# Shaping a nanobody against a HicA family toxin

The starting design was a nanobody (VHH) modelled against an addiction module toxin of the HicA family.

Target sequence: MPDRFPAVTDRDVIRVLRKLGFEFYRQAKGSHEVWRRTSDGRHTIVPRHRGKIIKRRTLKSILDDIGLTVEEFRGLL

Starting nanobody: QVQLVESGGALVQPGGSLRLSCAASGFSLSTYAMRWYRQAPGKEREWVATIFNVGDVTAYEDSVKGRFTISRDDARNTVYLQMNSLKPEDTAVYYCAKVDMDRDSGGYTLSWGQGTQVTVSS

Residues are numbered sequentially along each chain, not by an antibody scheme. Structures and outcomes alike were computed rather than measured, with each effect judged by how a prediction model scored the interface.

The nanobody gathered around Glu72, on a target helix. Arg35 of CDR1 formed a salt bridge with it, Thr50 of CDR2 hydrogen-bonded to it, and framework Trp47 lay against it and its neighbour Glu71. Elsewhere in CDR2, Phe52 nestled among target Leu20, Leu68, Glu72 and Leu76, Val54 met target Leu20 and Arg37, and Ala59 faced target Gly75 and Leu76. In CDR3, Met101 rested on target Arg42 and Gly67, and Tyr108 on target Thr69.

## 1. R103A

The CDR3 mutation R103A left predicted binding essentially unchanged. The arginine had only grazed target Asp40, Gly41 and Arg42, and alanine still brushed Arg42, so the long side chain apparently added little. The starting design was retained.

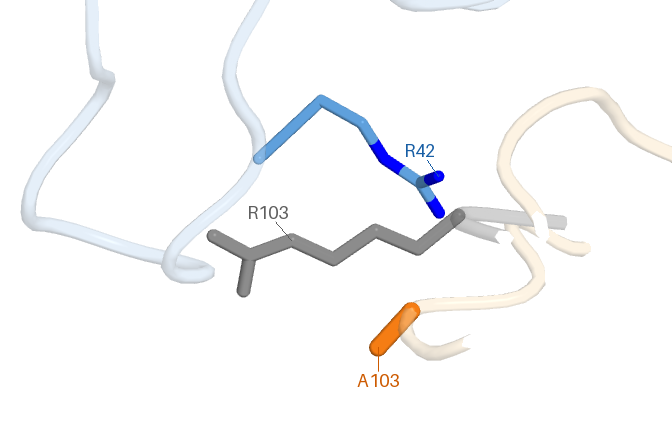
R103A near target Arg42, with the old binder laid onto the new pose, the old side chain gray, the new one orange and the target's residues blue. Throughout, dashed lines are the polar contacts of just the one model drawn; some don't hold up in repeat predictions, and the text doesn't count them.

## 2. G106R

With G106R in CDR3, predicted affinity rose. Glycine had scarcely reached target Asp64, whereas arginine hydrogen-bonded to Ser61 and formed a salt bridge with Asp65 on the same helix. A long, positive side chain plausibly suited this acidic surface. This became the best design so far.

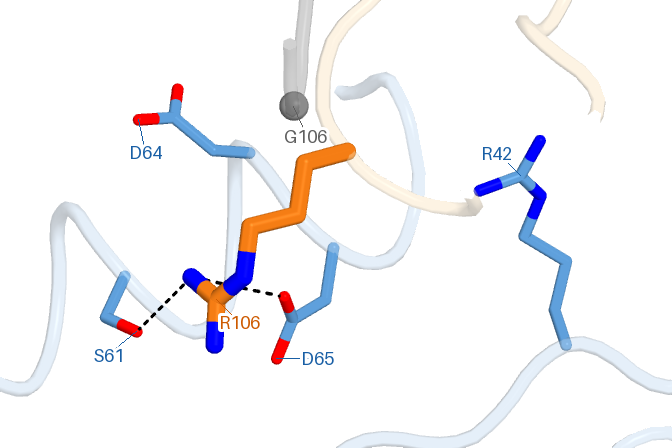
G106R with target Arg42, Ser61, Asp64 and Asp65.

## 3. V54N

The design carrying V54N in CDR2 scored about level with the best design so far. Asparagine preserved valine's packing against target Leu20 and added hydrogen bonds to the backbone of Lys19 and Leu20. The cost of stripping water from the amide may have offset those bonds. Val54 stayed.

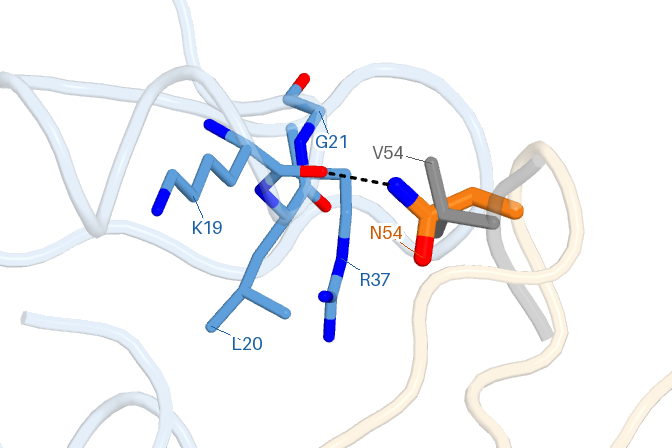
V54N with target Lys19, Leu20, Gly21 and Arg37.

## 4. F52Y

F52Y in CDR2 was predicted to impair binding severely and was not kept. Phenylalanine had fitted against Glu72 and three leucines of the target, but the variant could not be placed reliably. An added hydroxyl may be awkward in so nonpolar a site, although no dependable contacts were available to show this.

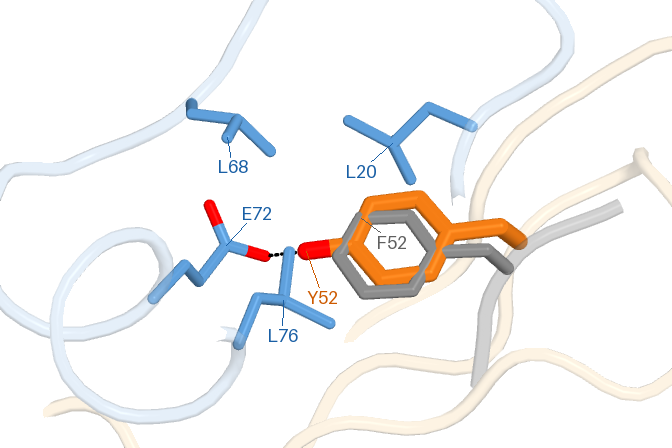
F52Y with target Leu20, Leu68, Glu72 and Leu76.

## 5. G107E

Predicted binding was improved by G107E in CDR3. Glycine had made a backbone-to-backbone hydrogen bond with target Asp64, while glutamate found no consistent partner on the target, so the contacts did not explain the gain. The mutation joined G106R in the best design so far.

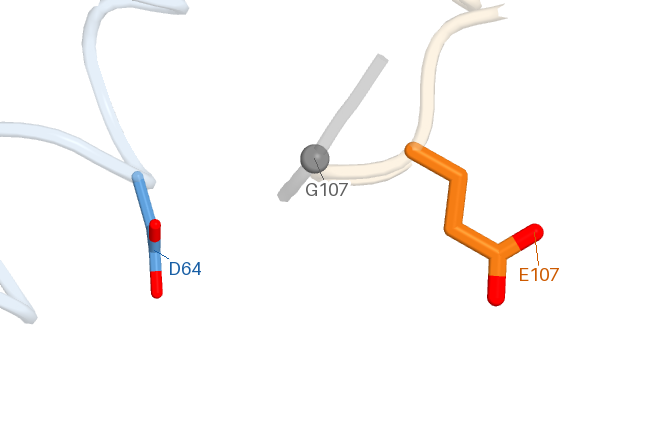
G107E with target Asp64.

## 6. Y108L

Y108L in CDR3 made no appreciable difference to predicted affinity. Tyrosine by now only skimmed target Thr69. Leucine settled against Gly67 in the same target loop, but binder Arg106 lost a hydrogen bond to target Ser61. The changes may have cancelled, and Tyr108 remained.

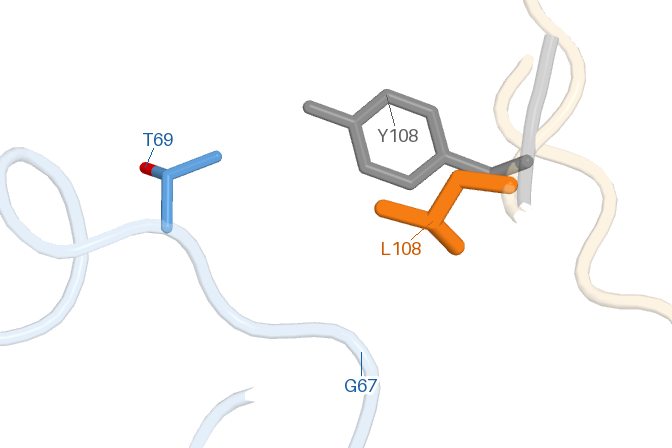
Y108L with target Gly67 and Thr69.

## 7. A59F

Predicted affinity fell sharply with A59F in CDR2. Alanine's methyl group had sat against Gly75 and Leu76 in the target's last helix, and the variant had no trustworthy binding pose. There was probably too little room for a ring, and Ala59 was retained.

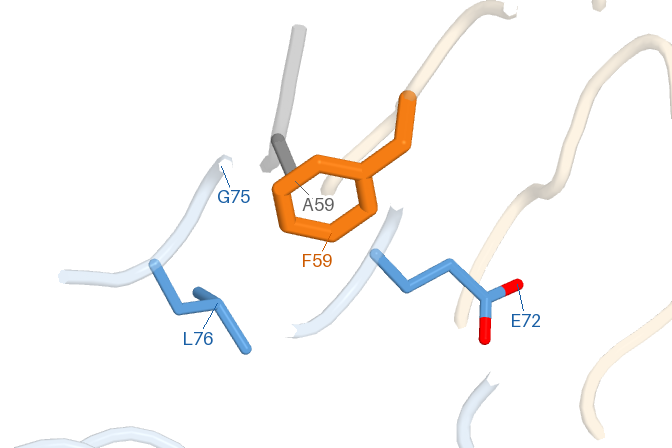
A59F with target Glu72, Gly75 and Leu76.

## 8. D102P/D104G

The CDR3 double mutant D102P/D104G was superior by the score. Proline kept the backbone hydrogen bond that Asp102 had made to target Arg42. Gly104 lightly touched that arginine, whereas Asp104 had lacked a stable contact, and binder Met101 gained packing against target Ile66.

Proline restricts a backbone and glycine frees it, so the loop may have settled more favorably. Shedding two negative charges near an acidic helix could also have helped. Neither mutation could be credited alone, and both were carried forward.

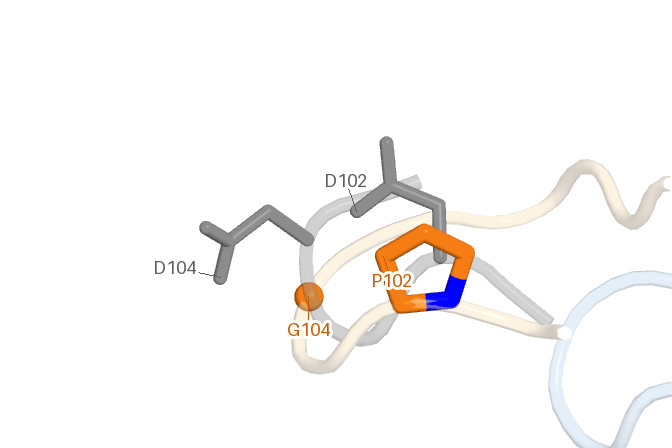
D102P/D104G, with no target residue near enough to be drawn.

## 9. F52N/A59S

Predicted binding was greatly reduced by F52N/A59S in CDR2, and the pair was set aside. The original residues had together covered target Leu20, Leu68, Glu72, Gly75 and Leu76, while the variant's placement was uncertain. Polar side chains probably matched this largely hydrophobic surface poorly, though their separate effects were unknown.

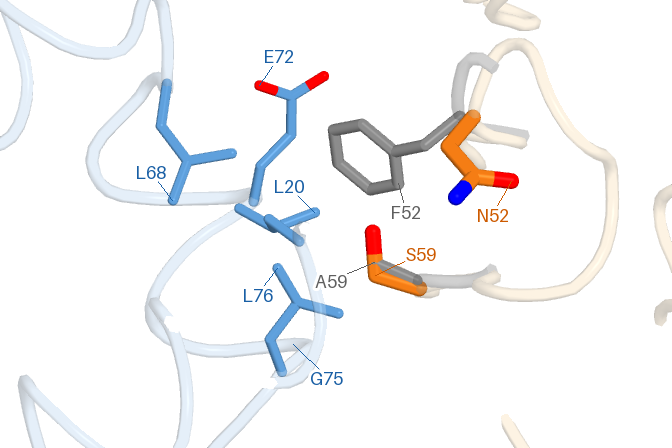
F52N/A59S laid onto the earlier design's pose, with target Leu20, Leu68, Glu72, Gly75 and Leu76.

## 10. R35H

R35H in CDR1 gave a design far inferior by the score, and it was dropped. Arginine had paired with target Glu72, but with histidine no reliable complex emerged. Shorter and mostly uncharged at neutral pH, histidine was presumably unable to replace the salt bridge.

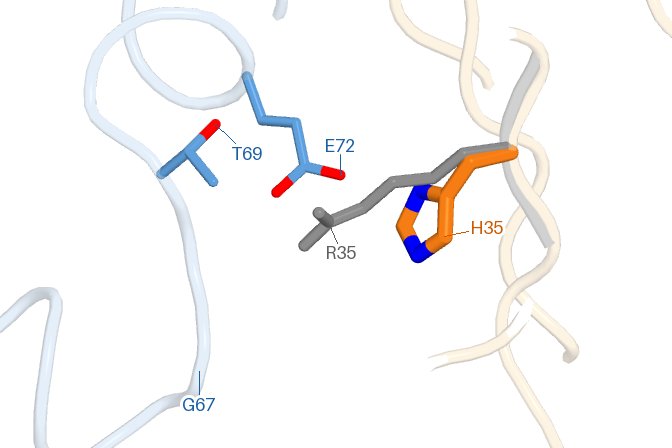
R35H laid onto the earlier design's pose, with target Gly67, Thr69 and Glu72.

## 11. T50Y

With T50Y in CDR2, predicted affinity fell steeply. Tyrosine lay against target Leu68, Glu72 and Leu76 but lacked threonine's hydrogen bond to Glu72. Binder Phe52 lost those same three partners and met target Arg37, suggesting that one ring had displaced the other. New contacts from binder Arg35 to the target Gly67 backbone and from binder Val57 to target Lys19 did not compensate. Thr50 stayed.

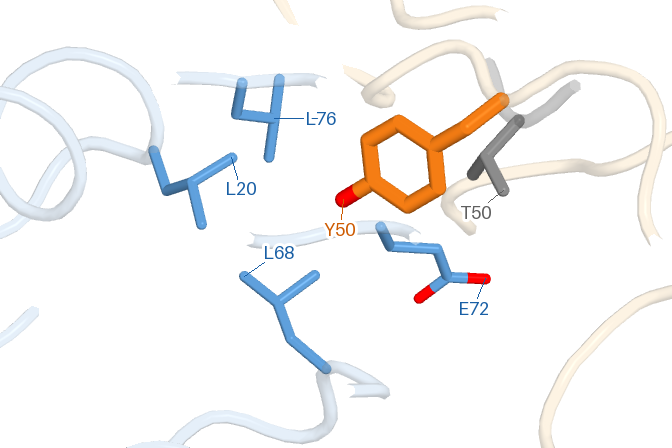
T50Y with target Leu20, Leu68, Glu72 and Leu76.

## 12. R35V

The CDR1 mutation R35V was predicted to impair binding greatly. Valine had neither the reach nor the charge for arginine's salt bridge to target Glu72, and the pose became uncertain. Like the histidine variant, this pointed to a need for that charge pair, and Arg35 was kept.

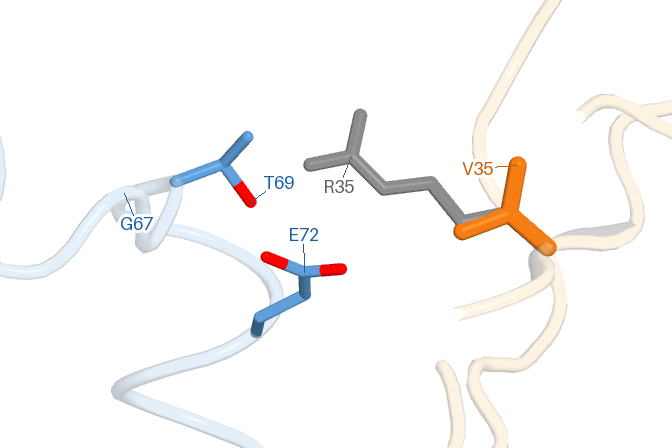
R35V laid onto the earlier design's pose, with target Gly67, Thr69 and Glu72.

## 13. F52V/S105L

Combining CDR2 and CDR3 mutations in F52V/S105L strongly reduced predicted binding. Of phenylalanine's four target partners, valine retained only a glancing contact with Leu20. Leu105 preserved serine's backbone hydrogen bond to target Arg42, while binder Arg35 and Tyr108 gained contacts around target Gly67. Lost aromatic packing seemed the likelier cause, but this design did not isolate it. Neither mutation was kept.

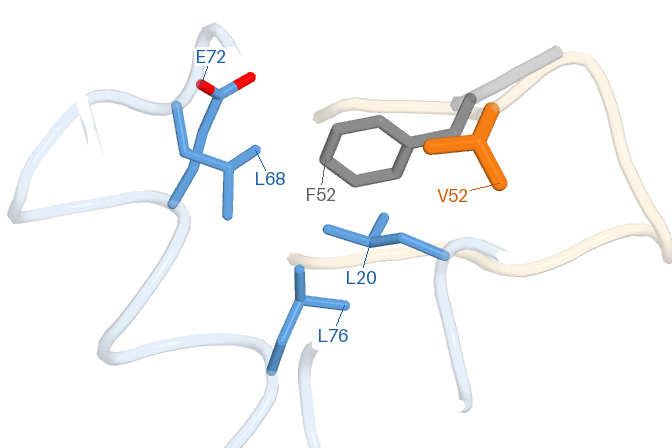
F52V with target Leu20, Leu68, Glu72 and Leu76.

## 14. T50K

T50K in CDR2 was far inferior by the score and was discarded. Lysine replaced threonine's hydrogen bond to target Glu72 with a salt bridge. However, binder Phe52, Val54 and Met101 lost their packing against target Glu72, Leu20 and Ile66, respectively. Fitting in the longer side chain apparently cost more than its charge returned.

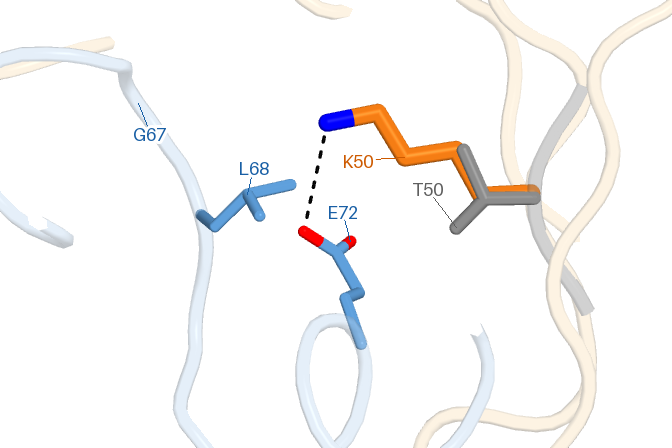
T50K with target Gly67, Leu68 and Glu72.

## 15. R103P

Predicted binding was about the same with R103P in CDR3. Arginine had made marginal contact with target Asp40 and Arg42, and proline did so only with Arg42. As with alanine, the position seemed tolerant, and the best design so far stood.

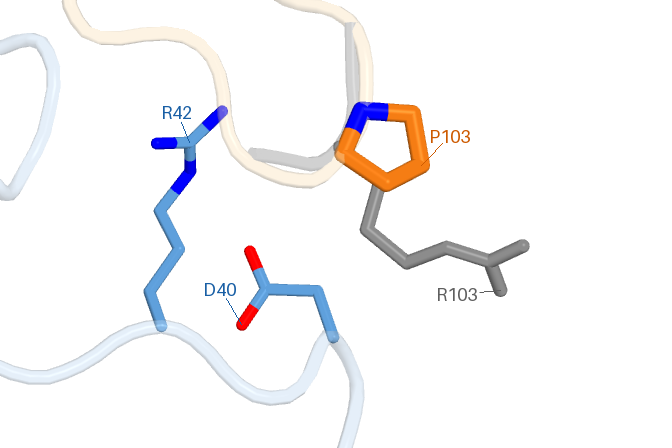
R103P with target Asp40 and Arg42.

## 16. A59L

A large fall in predicted affinity followed A59L in CDR2. Leucine kept alanine's contacts with target Gly75 and Leu76 and also reached Glu72, while binder Arg35 and Tyr108 gained contacts with target Gly67. Yet binder Arg106 lost its hydrogen bond to the target Ser61 backbone, and binder Glu107 approached the similarly charged target Asp64. The extra bulk may have shifted the whole nanobody. Ala59 remained.

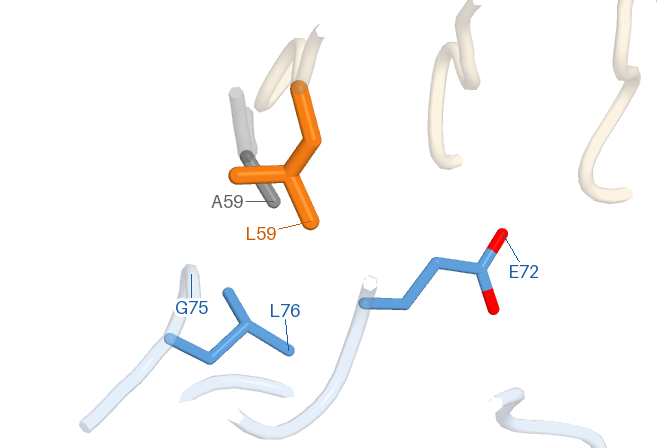
A59L with target Glu72, Gly75 and Leu76.

## 17. R106Y

R106Y in CDR3 reduced predicted binding and was not adopted. On the target, arginine had hydrogen-bonded to both the backbone and side chain of Ser61, lain against Asp64 and formed a salt bridge with Asp65. Tyrosine merely rested on Asp65, suggesting that size could not substitute for this polar network.

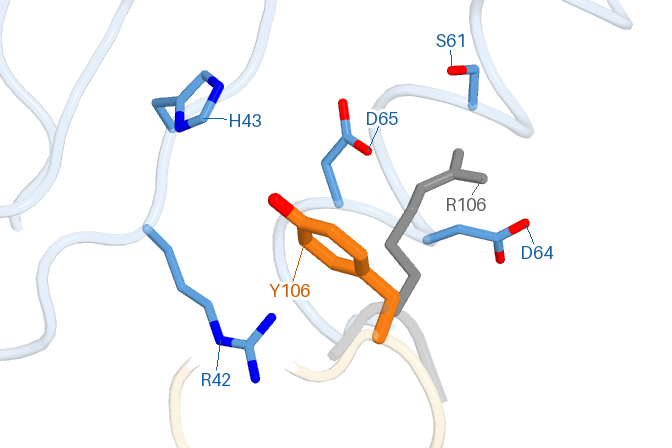
R106Y with target Arg42, His43, Ser61, Asp64 and Asp65.

## 18. R106S

The design with R106S was inferior by the score. Serine made no lasting target contact, whereas arginine had engaged target Ser61, Asp64 and Asp65. Although polar, it was uncharged and probably too short to reach the helix. Arg106 was retained.

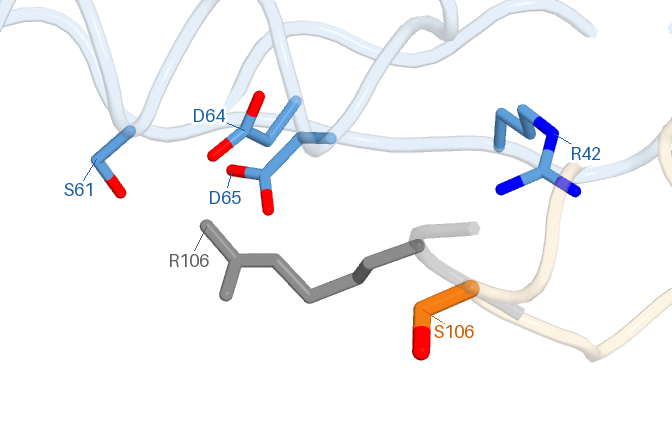
R106S with target Arg42, Ser61, Asp64 and Asp65.

## 19. F52Y/Y108L

Predicted affinity fell with F52Y/Y108L, spanning CDR2 and CDR3, and the pair was not kept. Tyr52 held on to the three target leucines but hydrogen-bonded to Glu72 instead of packing against it. Binder position 108 traded a faint contact with target Thr69 for one with Gly67. The earlier single mutants implicated F52Y, although they were made in different backgrounds and the loss here was smaller than with F52Y alone.

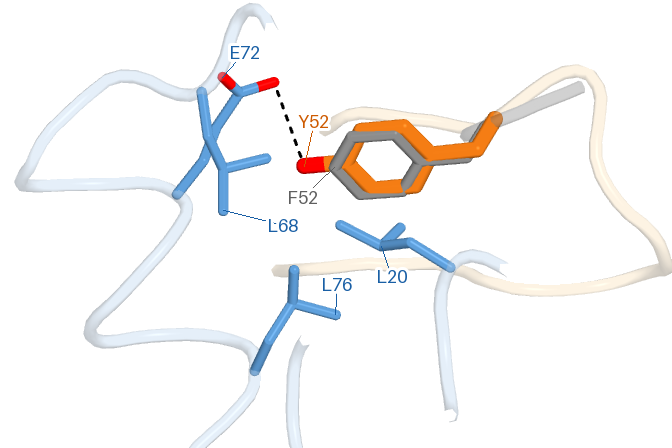
F52Y beside target Leu20, Leu68, Glu72 and Leu76.

## The resulting design and what the target wants

The best design overall was design 8, which carried D102P/D104G/G106R/G107E. It was far superior to the start by the score, and its interface was predicted with confidence.

Final nanobody: QVQLVESGGALVQPGGSLRLSCAASGFSLSTYAMRWYRQAPGKEREWVATIFNVGDVTAYEDSVKGRFTISRDDARNTVYLQMNSLKPEDTAVYYCAKVDMPRGSREYTLSWGQGTQVTVSS

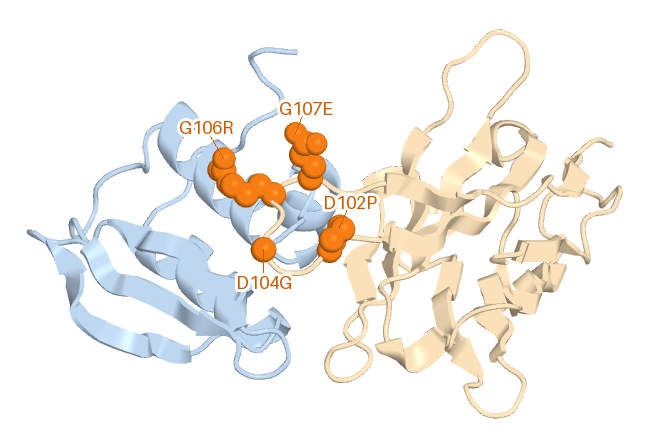
The whole final complex, with the target pale blue, the binder pale orange and the side chains that differ from the start as orange spheres.

The predictions favored a closely fitted core around target Glu72 and the nearby leucines. On the binder, this meant a long positive side chain at Arg35, a compact hydrogen-bonding one at Thr50, a nonpolar ring at Phe52 and a very small side chain at Ala59. Trp47 and Met101 supplied further packing but were never varied.

In CDR3, the predictions favored Arg106 reaching target Ser61, Asp64 and Asp65, with the backbone at binder positions 102 and 105 holding target Arg42. They also favored Pro102 together with Gly104, and Glu107, for reasons less evident from the contacts. Binder positions 54, 103 and 108 tolerated the single mutations tried.

The changes to avoid, by these predictions, were replacing Arg35, Phe52 or Arg106 and adding bulk at positions 50 or 59, where even side chains that made new contacts did so at the expense of others across the interface.